A binder to this site on a lipid/polyisoprenoid-binding YceI-like domain-containing protein from Bacteroidota faces a mixed surface. Aliphatic side chains lie among hydroxyl and amide groups on β-strands, with glutamates in the loops, so covering the nonpolar atoms also takes water away from polar ones.

Target sequence: MFLGIVAAAFLTTSCEKVKDLTSFSVSLPSPEHQFTLDSADYALKSIASETLFTYQHITVNIDSILNAHGVSSATITNGNITNVVVTILLPEDKNFDWLGSARLVAGTDLQTLSAGTQIARTGTIAPGSISVSLILDNAAITNLINNNNFYLGLYGTLLGPLPASQLTLSLNSTLVFTISPLGN

Starting nanobody (VHH): QVQLQESGGGLVQAGGSLRLSCAASGTDFIILPAGWYRQAPGKEREFVAAIIRSGTTDYADSVKGRFTISRDNAKNTVYLQMNSLKPEDTAVYYCAVRVISPPTNRVSHYWGQGTQVTVSS

Computed backbone of the complex, before any changes:
Amino acid sequence: MFLGIVAAAFLTTSCEKVKDLTSFSVSLPSPEHQFTLDSADYALKSIASETLFTYQHITVNIDSILNAHGVSSATITNGNITNVVVTILLPEDKNFDWLGSARLVAGTDLQTLSAGTQIARTGTIAPGSISVSLILDNAAITNLINNNNFYLGLYGTLLGPLPASQLTLSLNSTLVFTISPLGN
Amino acid sequence: QVQLQESGGGLVQAGGSLRLSCAASGTDFIILPAGWYRQAPGKEREFVAAIIRSGTTDYADSVKGRFTISRDNAKNTVYLQMNSLKPEDTAVYYCAVRVISPPTNRVSHYWGQGTQVTVSS
Repeated sequence: MFLGIVAAAFLTTSCEKVKDLTSFSVSLPSPEHQFTLDSADYALKSIASETLFTYQHITVNIDSILNAHGVSSATITNGNITNVVVTILLPEDKNFDWLGSARLVAGTDLQTLSAGTQIARTGTIAPGSISVSLILDNAAITNLINNNNFYLGLYGTLLGPLPASQLTLSLNSTLVFTISPLGN
Repeated sequence: QVQLQESGGGLVQAGGSLRLSCAASGTDFIILPAGWYRQAPGKEREFVAAIIRSGTTDYADSVKGRFTISRDNAKNTVYLQMNSLKPEDTAVYYCAVRVISPPTNRVSHYWGQGTQVTVSS
């Protein structure tokens, strides 16, 4: 809980320096998103074909964040998603050797999500990996954050059949943006 | 850093029951899958049971129907209820977890020190 008096107490420099001092970064770890891939769903798919593994609907309560910092209005800049990690949870003895590639995409419409803003992609996947950190494309998603409503989709390709009848995985990420209060 | 503390092992007669507990402590971690493994003298460590945060479980065939894994996410604690124990269940039992540490989302593995379970005939 932060009071607006605390923010005002730090506004002792020039207007331009005060604006820079009152801007702050927000880092919101996503809740773990668990999902399942069933081998029956991939039995007839071409190995080279990209398919949607999972999607997640993201909402950001901007007003709550502003209120917690004693801010009534602000601009949002530098929106992106970082620290994207995909992990196999079950079965305990499986790894990502079947995975060709994956990419994370952001957009406002599920039907066109595959053509949305690419956030991250797999690089080289070391043999035997049970978690994969995706390489960030550093694409700005500030407009999606300002709309407070967007989808993340994880698309991928397979090098071969799934290694089990069912794989349970997690997708974790961190949403980052800068809040710059309007008016000092 | 996450530390694991197993408890609940001991000596029990065949047909008896034990409940193992594994409490995780540390800062800024979320347990993804958690499980129990065991190692009898002269044998390799083997999988016993696993559970993920949503509650889905997996068991080795040798313990299905006799052992039940569960977890309390608020307490960061994993349990193994072992019923109808047999002498062949005698082993050191290890708790193992994979955790994720927001906001970096680094994934790490941790193992407990082990707790002895001895089932007498």

All structures and binding effects here come from computational modelling of the interface, not from measurement. Numbering is sequential along each chain and follows no antibody scheme. Each trial makes one substitution in the incumbent, the best design so far, and is compared with it.

Trial 1 makes A50N in CDR2, where the alanine grazes target L90. The variant ranks far lower and has no reliable modelled pose. The larger, polar amide may fit poorly beside the leucine.

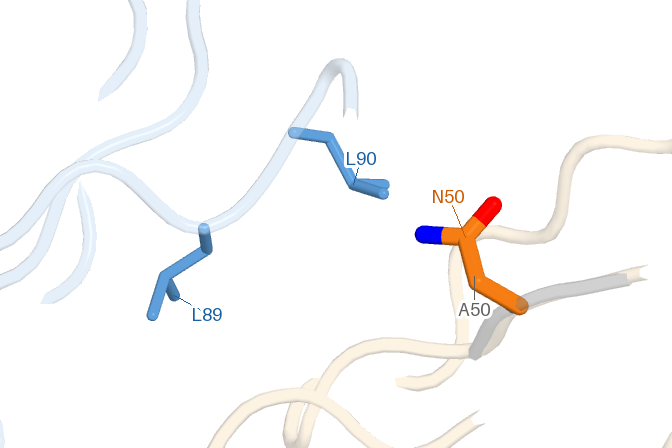
A50N overlaid on the earlier pose near target L89 and L90, with the old side chain gray, the new one orange and target residues blue. Each close-up shows one of several predicted models, with close polar atoms joined by dashes; the text follows the consensus of the predictions, so the two can differ.

Trial 2 applies S101N to a CDR3 serine that has no stable contact with the target. The result is a large predicted loss, with the nanobody's placement left uncertain. The contacts do not explain this.

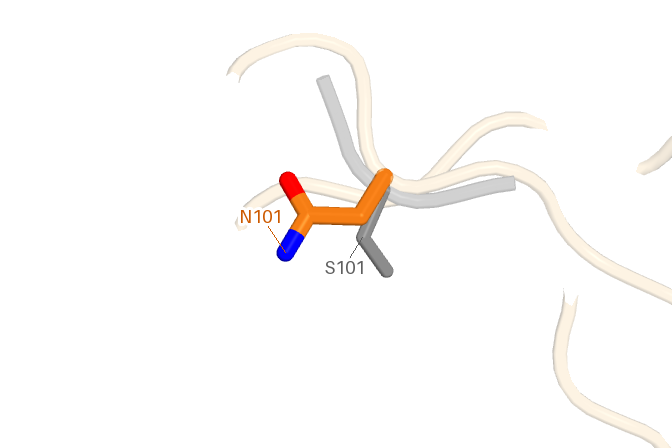
S101N overlaid on the earlier pose, with no target residue close enough to draw.

In trial 3, I52M replaces a CDR2 isoleucine lying against target L89, L90 and T168. The variant is a much poorer predicted binder, and no dependable complex emerges. Both residues are hydrophobic, so isoleucine's compact, branched shape probably matters.

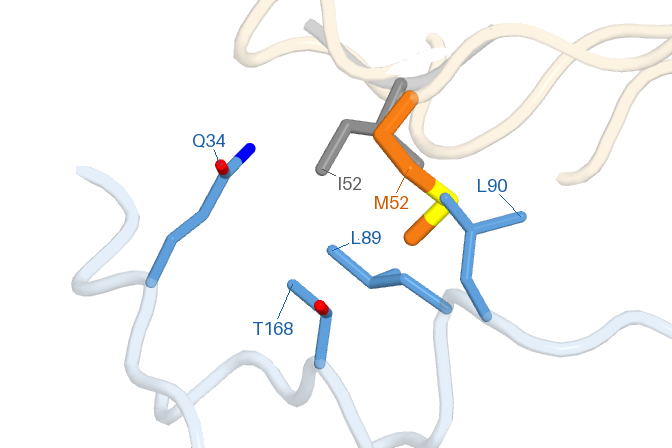
I52M overlaid on the earlier pose, with target Q34, L89, L90 and T168.

Trial 4 tests N105T in CDR3. The asparagine hydrogen-bonds to the backbone of target N83 and rests against N83, V85 and N172. The predicted effect is strongly negative, and the pose becomes doubtful. Threonine is shorter and may be unable to reproduce the amide's bonding.

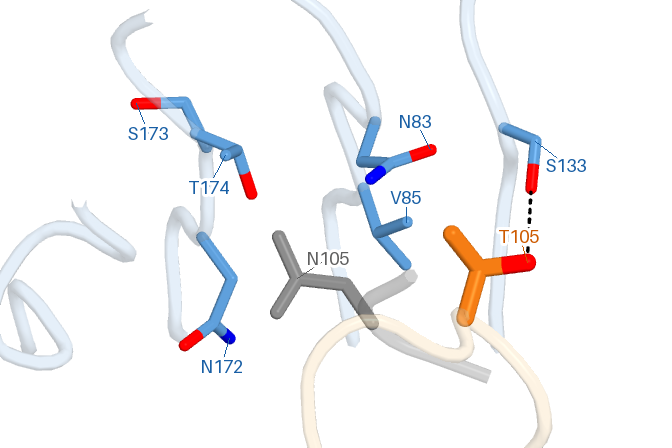
N105T with target N83, V85, S133, N172, S173 and T174.

Trial 5, L32I, alters a CDR1 leucine that contacts target E32 and L89. It ranks far lower, without a trustworthy binding geometry. Because the residues are isomers, the likely cause is shape, with the branch moved closer to the backbone.

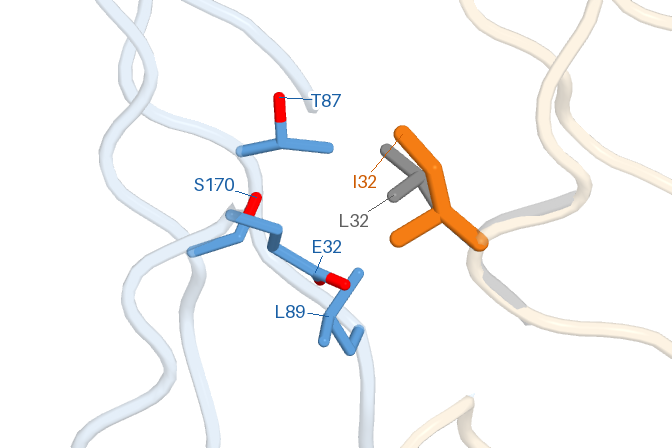
L32I overlaid on the earlier pose, with target E32, T87, L89 and S170.

Trial 6 introduces P103T in CDR3, where the proline's backbone hydrogen-bonds to target N83 and T174. A large predicted loss follows, and the complex is poorly defined. The ring may hold the loop in the conformation that those bonds require.

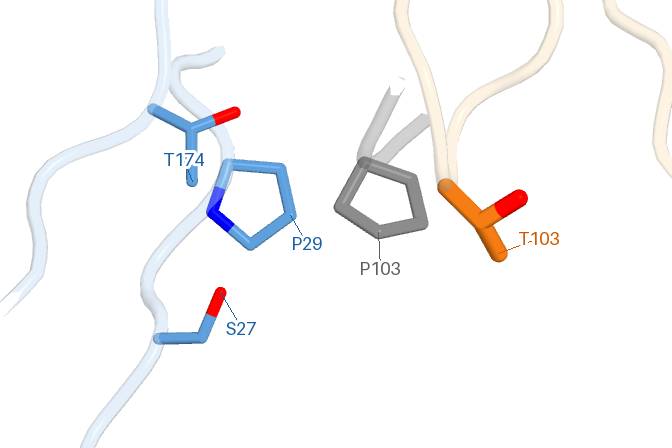
P103T with target S27, P29 and T174.

Trial 7 exchanges the same backbone-bonded proline for a long, charged residue, P103R. This variant also ranks far lower and cannot be placed reliably. Similar results from such different side chains point to removal of the proline as the cause.

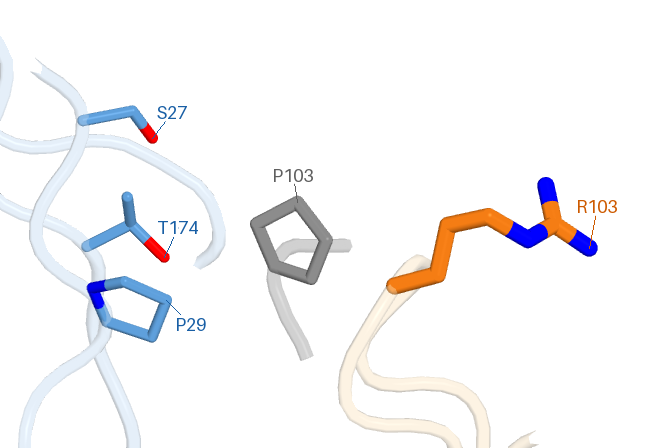
P103R with target S27, P29 and T174.

In trial 8, I100L changes a CDR3 isoleucine that sits against target N172. The variant ranks higher and becomes the incumbent. Leucine touches the same residue, so the contacts alone do not explain the gain, although its shape may suit the loop better.

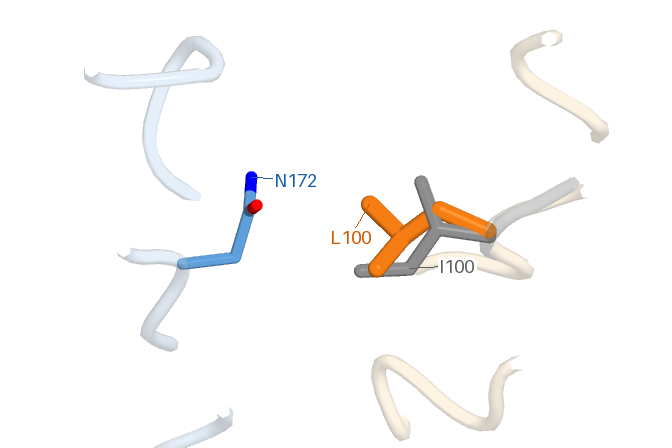
I100L with target N172.

Trial 9 makes D58G in CDR2, where the aspartate only brushes target L90 and P91. The predicted effect is strongly negative, leaving no settled pose. Such marginal contacts explain little, but glycine's flexibility could loosen this part of the nanobody.

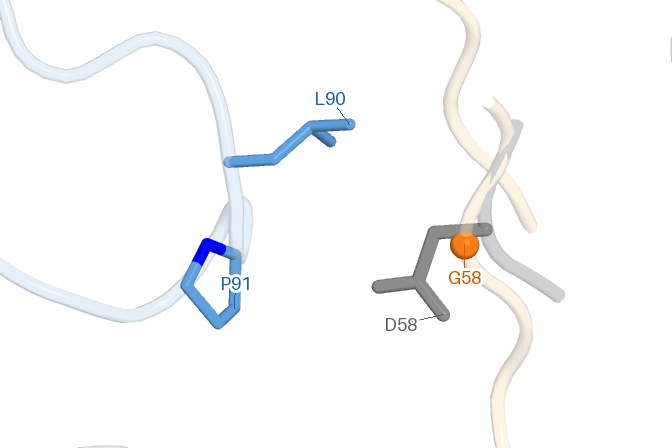
D58G with target L90 and P91.

Trial 10, P33V, replaces a CDR1 proline resting on target L89. It yields a predicted gain and is carried forward with I100L. Valine keeps the L89 contact, and may offer a similar nonpolar surface while letting the backbone adjust.

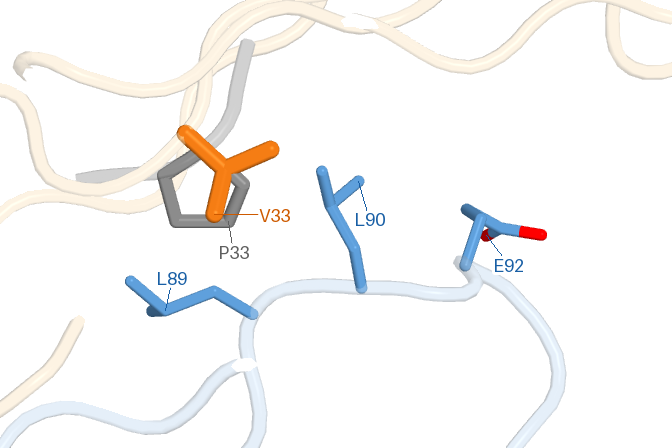
P33V with target L89, L90 and E92.

Trial 11 tests S54D in CDR2, whose serine makes only marginal contact with target Q34 in the incumbent. The variant is a better predicted binder and is retained. The aspartate hydrogen-bonds to Q34, plausibly because its carboxylate reaches farther and is a good acceptor for the glutamine amide. Elsewhere, binder V107 gains contact with target S131, binder I52 leaves target T168, and binder N105 loses a hydrogen bond to the backbone of target S173.

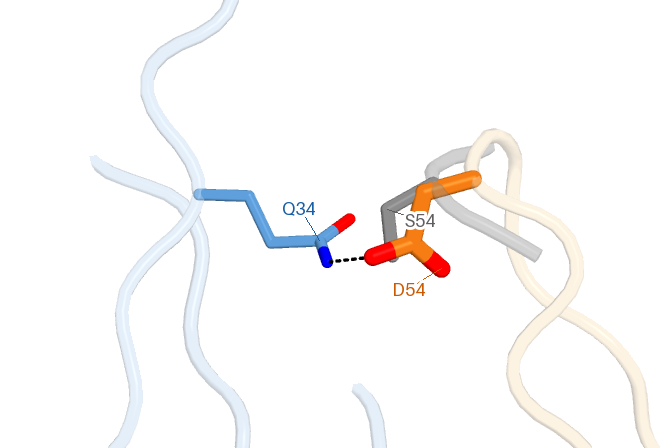
S54D with target Q34.

Trial 12 applies L32N to the CDR1 leucine, which now contacts target E32, T87 and L89. The predicted loss is large. Asparagine merely skims target E32, L89 and S170, and binder N105 loses its packing against target N83. Together with L32I, this suggests that the position needs both leucine's shape and its nonpolar character.

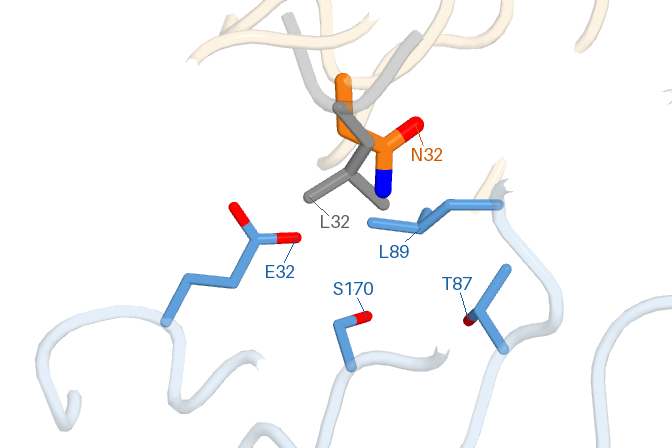
L32N with target E32, T87, L89 and S170.

In trial 13, V107S changes a CDR3 valine lying against target S131. The variant ranks far lower, and its position on the target is unresolved. Serine lacks valine's branched, nonpolar bulk, which may help seat the loop.

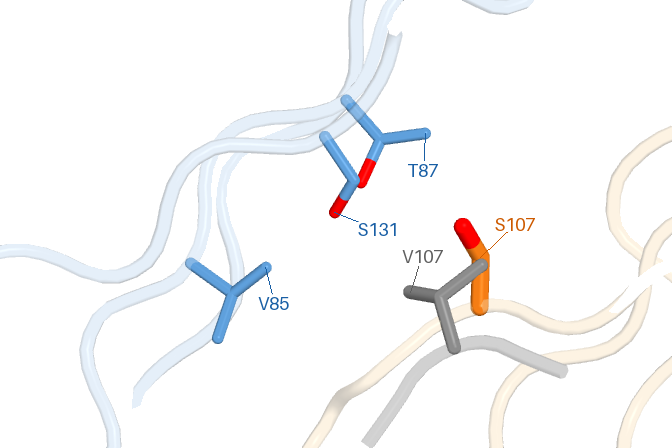
V107S with target V85, T87 and S131.

Trial 14 makes N105L. In the incumbent, this asparagine hydrogen-bonds to target T174 and the N83 backbone while contacting N83, V85 and N172. The variant is a much poorer predicted binder. Leucine lies against target N83, V85, N172 and S173 but forms no hydrogen bonds, and binder L32 and P102 lose contact with target E32 and P29, respectively. Taken with N105T, this implies that packing cannot replace a well-placed amide.

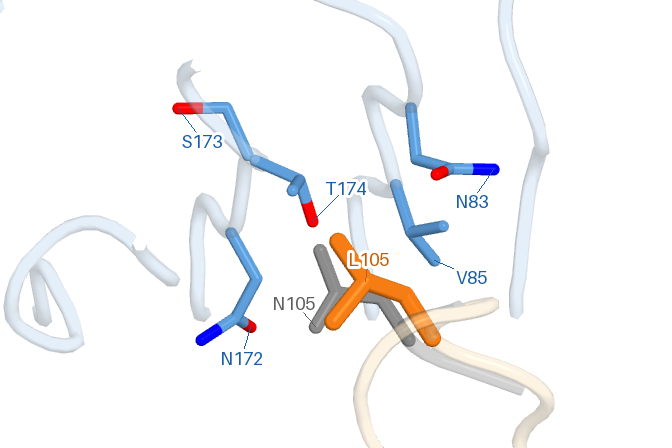
N105L with target N83, V85, N172, S173 and T174.

Trial 15 introduces H109R in CDR3, where the histidine lightly touches target I130. The predicted effect is positive, and the variant becomes the incumbent. Arginine forms a salt bridge with target E92, while binder Y37 loses its contact with that glutamate. The longer, reliably charged side chain probably accounts for the gain.

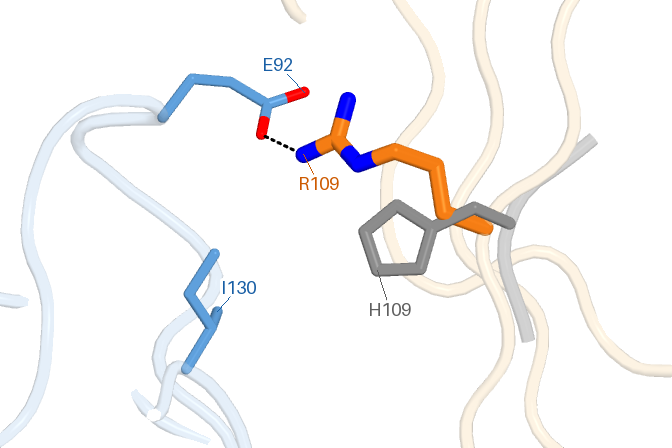
H109R with target E92 and I130.

Trial 16 tests V107T, at a valine now in only glancing contact with target V85, T87 and S131. It ranks lower. Threonine nevertheless touches and hydrogen-bonds to S131, and binder D58 gains packing against target L90. The new bond may not repay the cost of removing water from the hydroxyl, a reading consistent with the loss for serine.

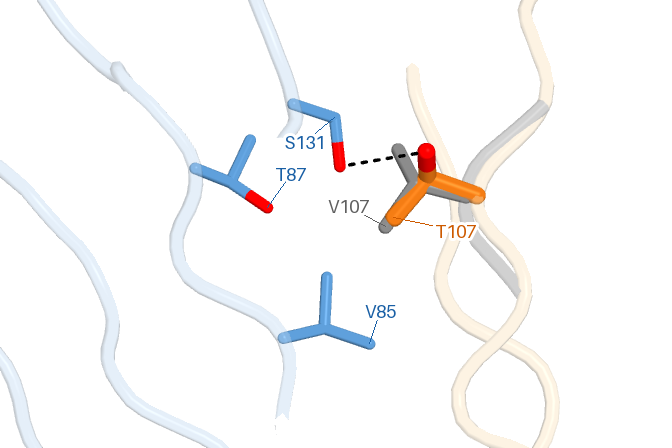
V107T with target V85, T87 and S131.

Trial 17 makes S101N in the current incumbent, where the serine still lacks a stable target contact. The variant ranks about the same and is not adopted. Asparagine likewise finds no steady partner. The contrast with trial 2 suggests that the effect depends on the surrounding design, perhaps because the intervening substitutions make the pose more robust.

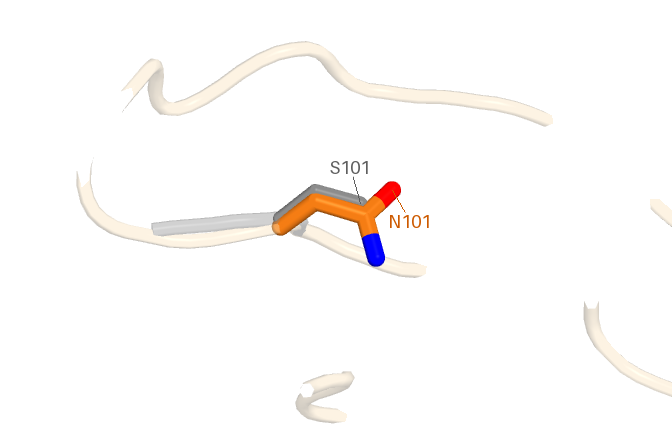
S101N, with no target residue close enough to draw.

The best design overall carries P33V, S54D, I100L and H109R. It ranks far higher than the starting nanobody, and its interface is predicted with confidence.

Final sequence: QVQLQESGGGLVQAGGSLRLSCAASGTDFIILVAGWYRQAPGKEREFVAAIIRDGTTDYADSVKGRFTISRDNAKNTVYLQMNSLKPEDTAVYYCAVRVLSPPTNRVSRYWGQGTQVTVSS

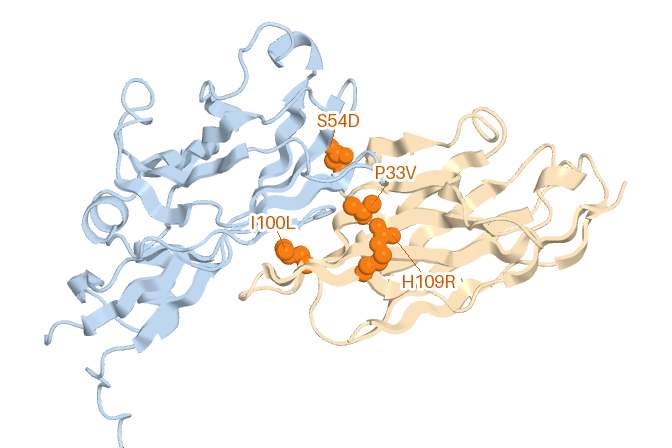
The final complex, with the target pale blue, the binder pale orange and the side chains changed by P33V, S54D, I100L and H109R as orange spheres.

The predictions favor a binder with closely fitted aliphatic side chains over target L89 and L90: leucine at binder position 32, valine at 33 and isoleucine at 52. In CDR3, they prefer leucine at 100 against target N172 and valine at 107 near target S131. Around these, they favor matched polar partners, with binder D54 bonding to target Q34 and binder R109 pairing with target E92. They also favor proline at 103 and asparagine at 105, which hydrogen-bond to target N83 and T174, the proline through its backbone. Binder R53 pairs with target E32, and binder R98 engages target E92 and the backbone of I88 and L89, although neither arginine is tested by substitution.

The predictions disfavor polar replacements at binder positions 32 and 107, asparagine at 50, glycine at 58, and removal of the P103 ring or the N105 amide. They also argue against treating hydrophobic residues as interchangeable on this surface, since L32I and I52M bring large predicted losses while I100L brings a predicted gain.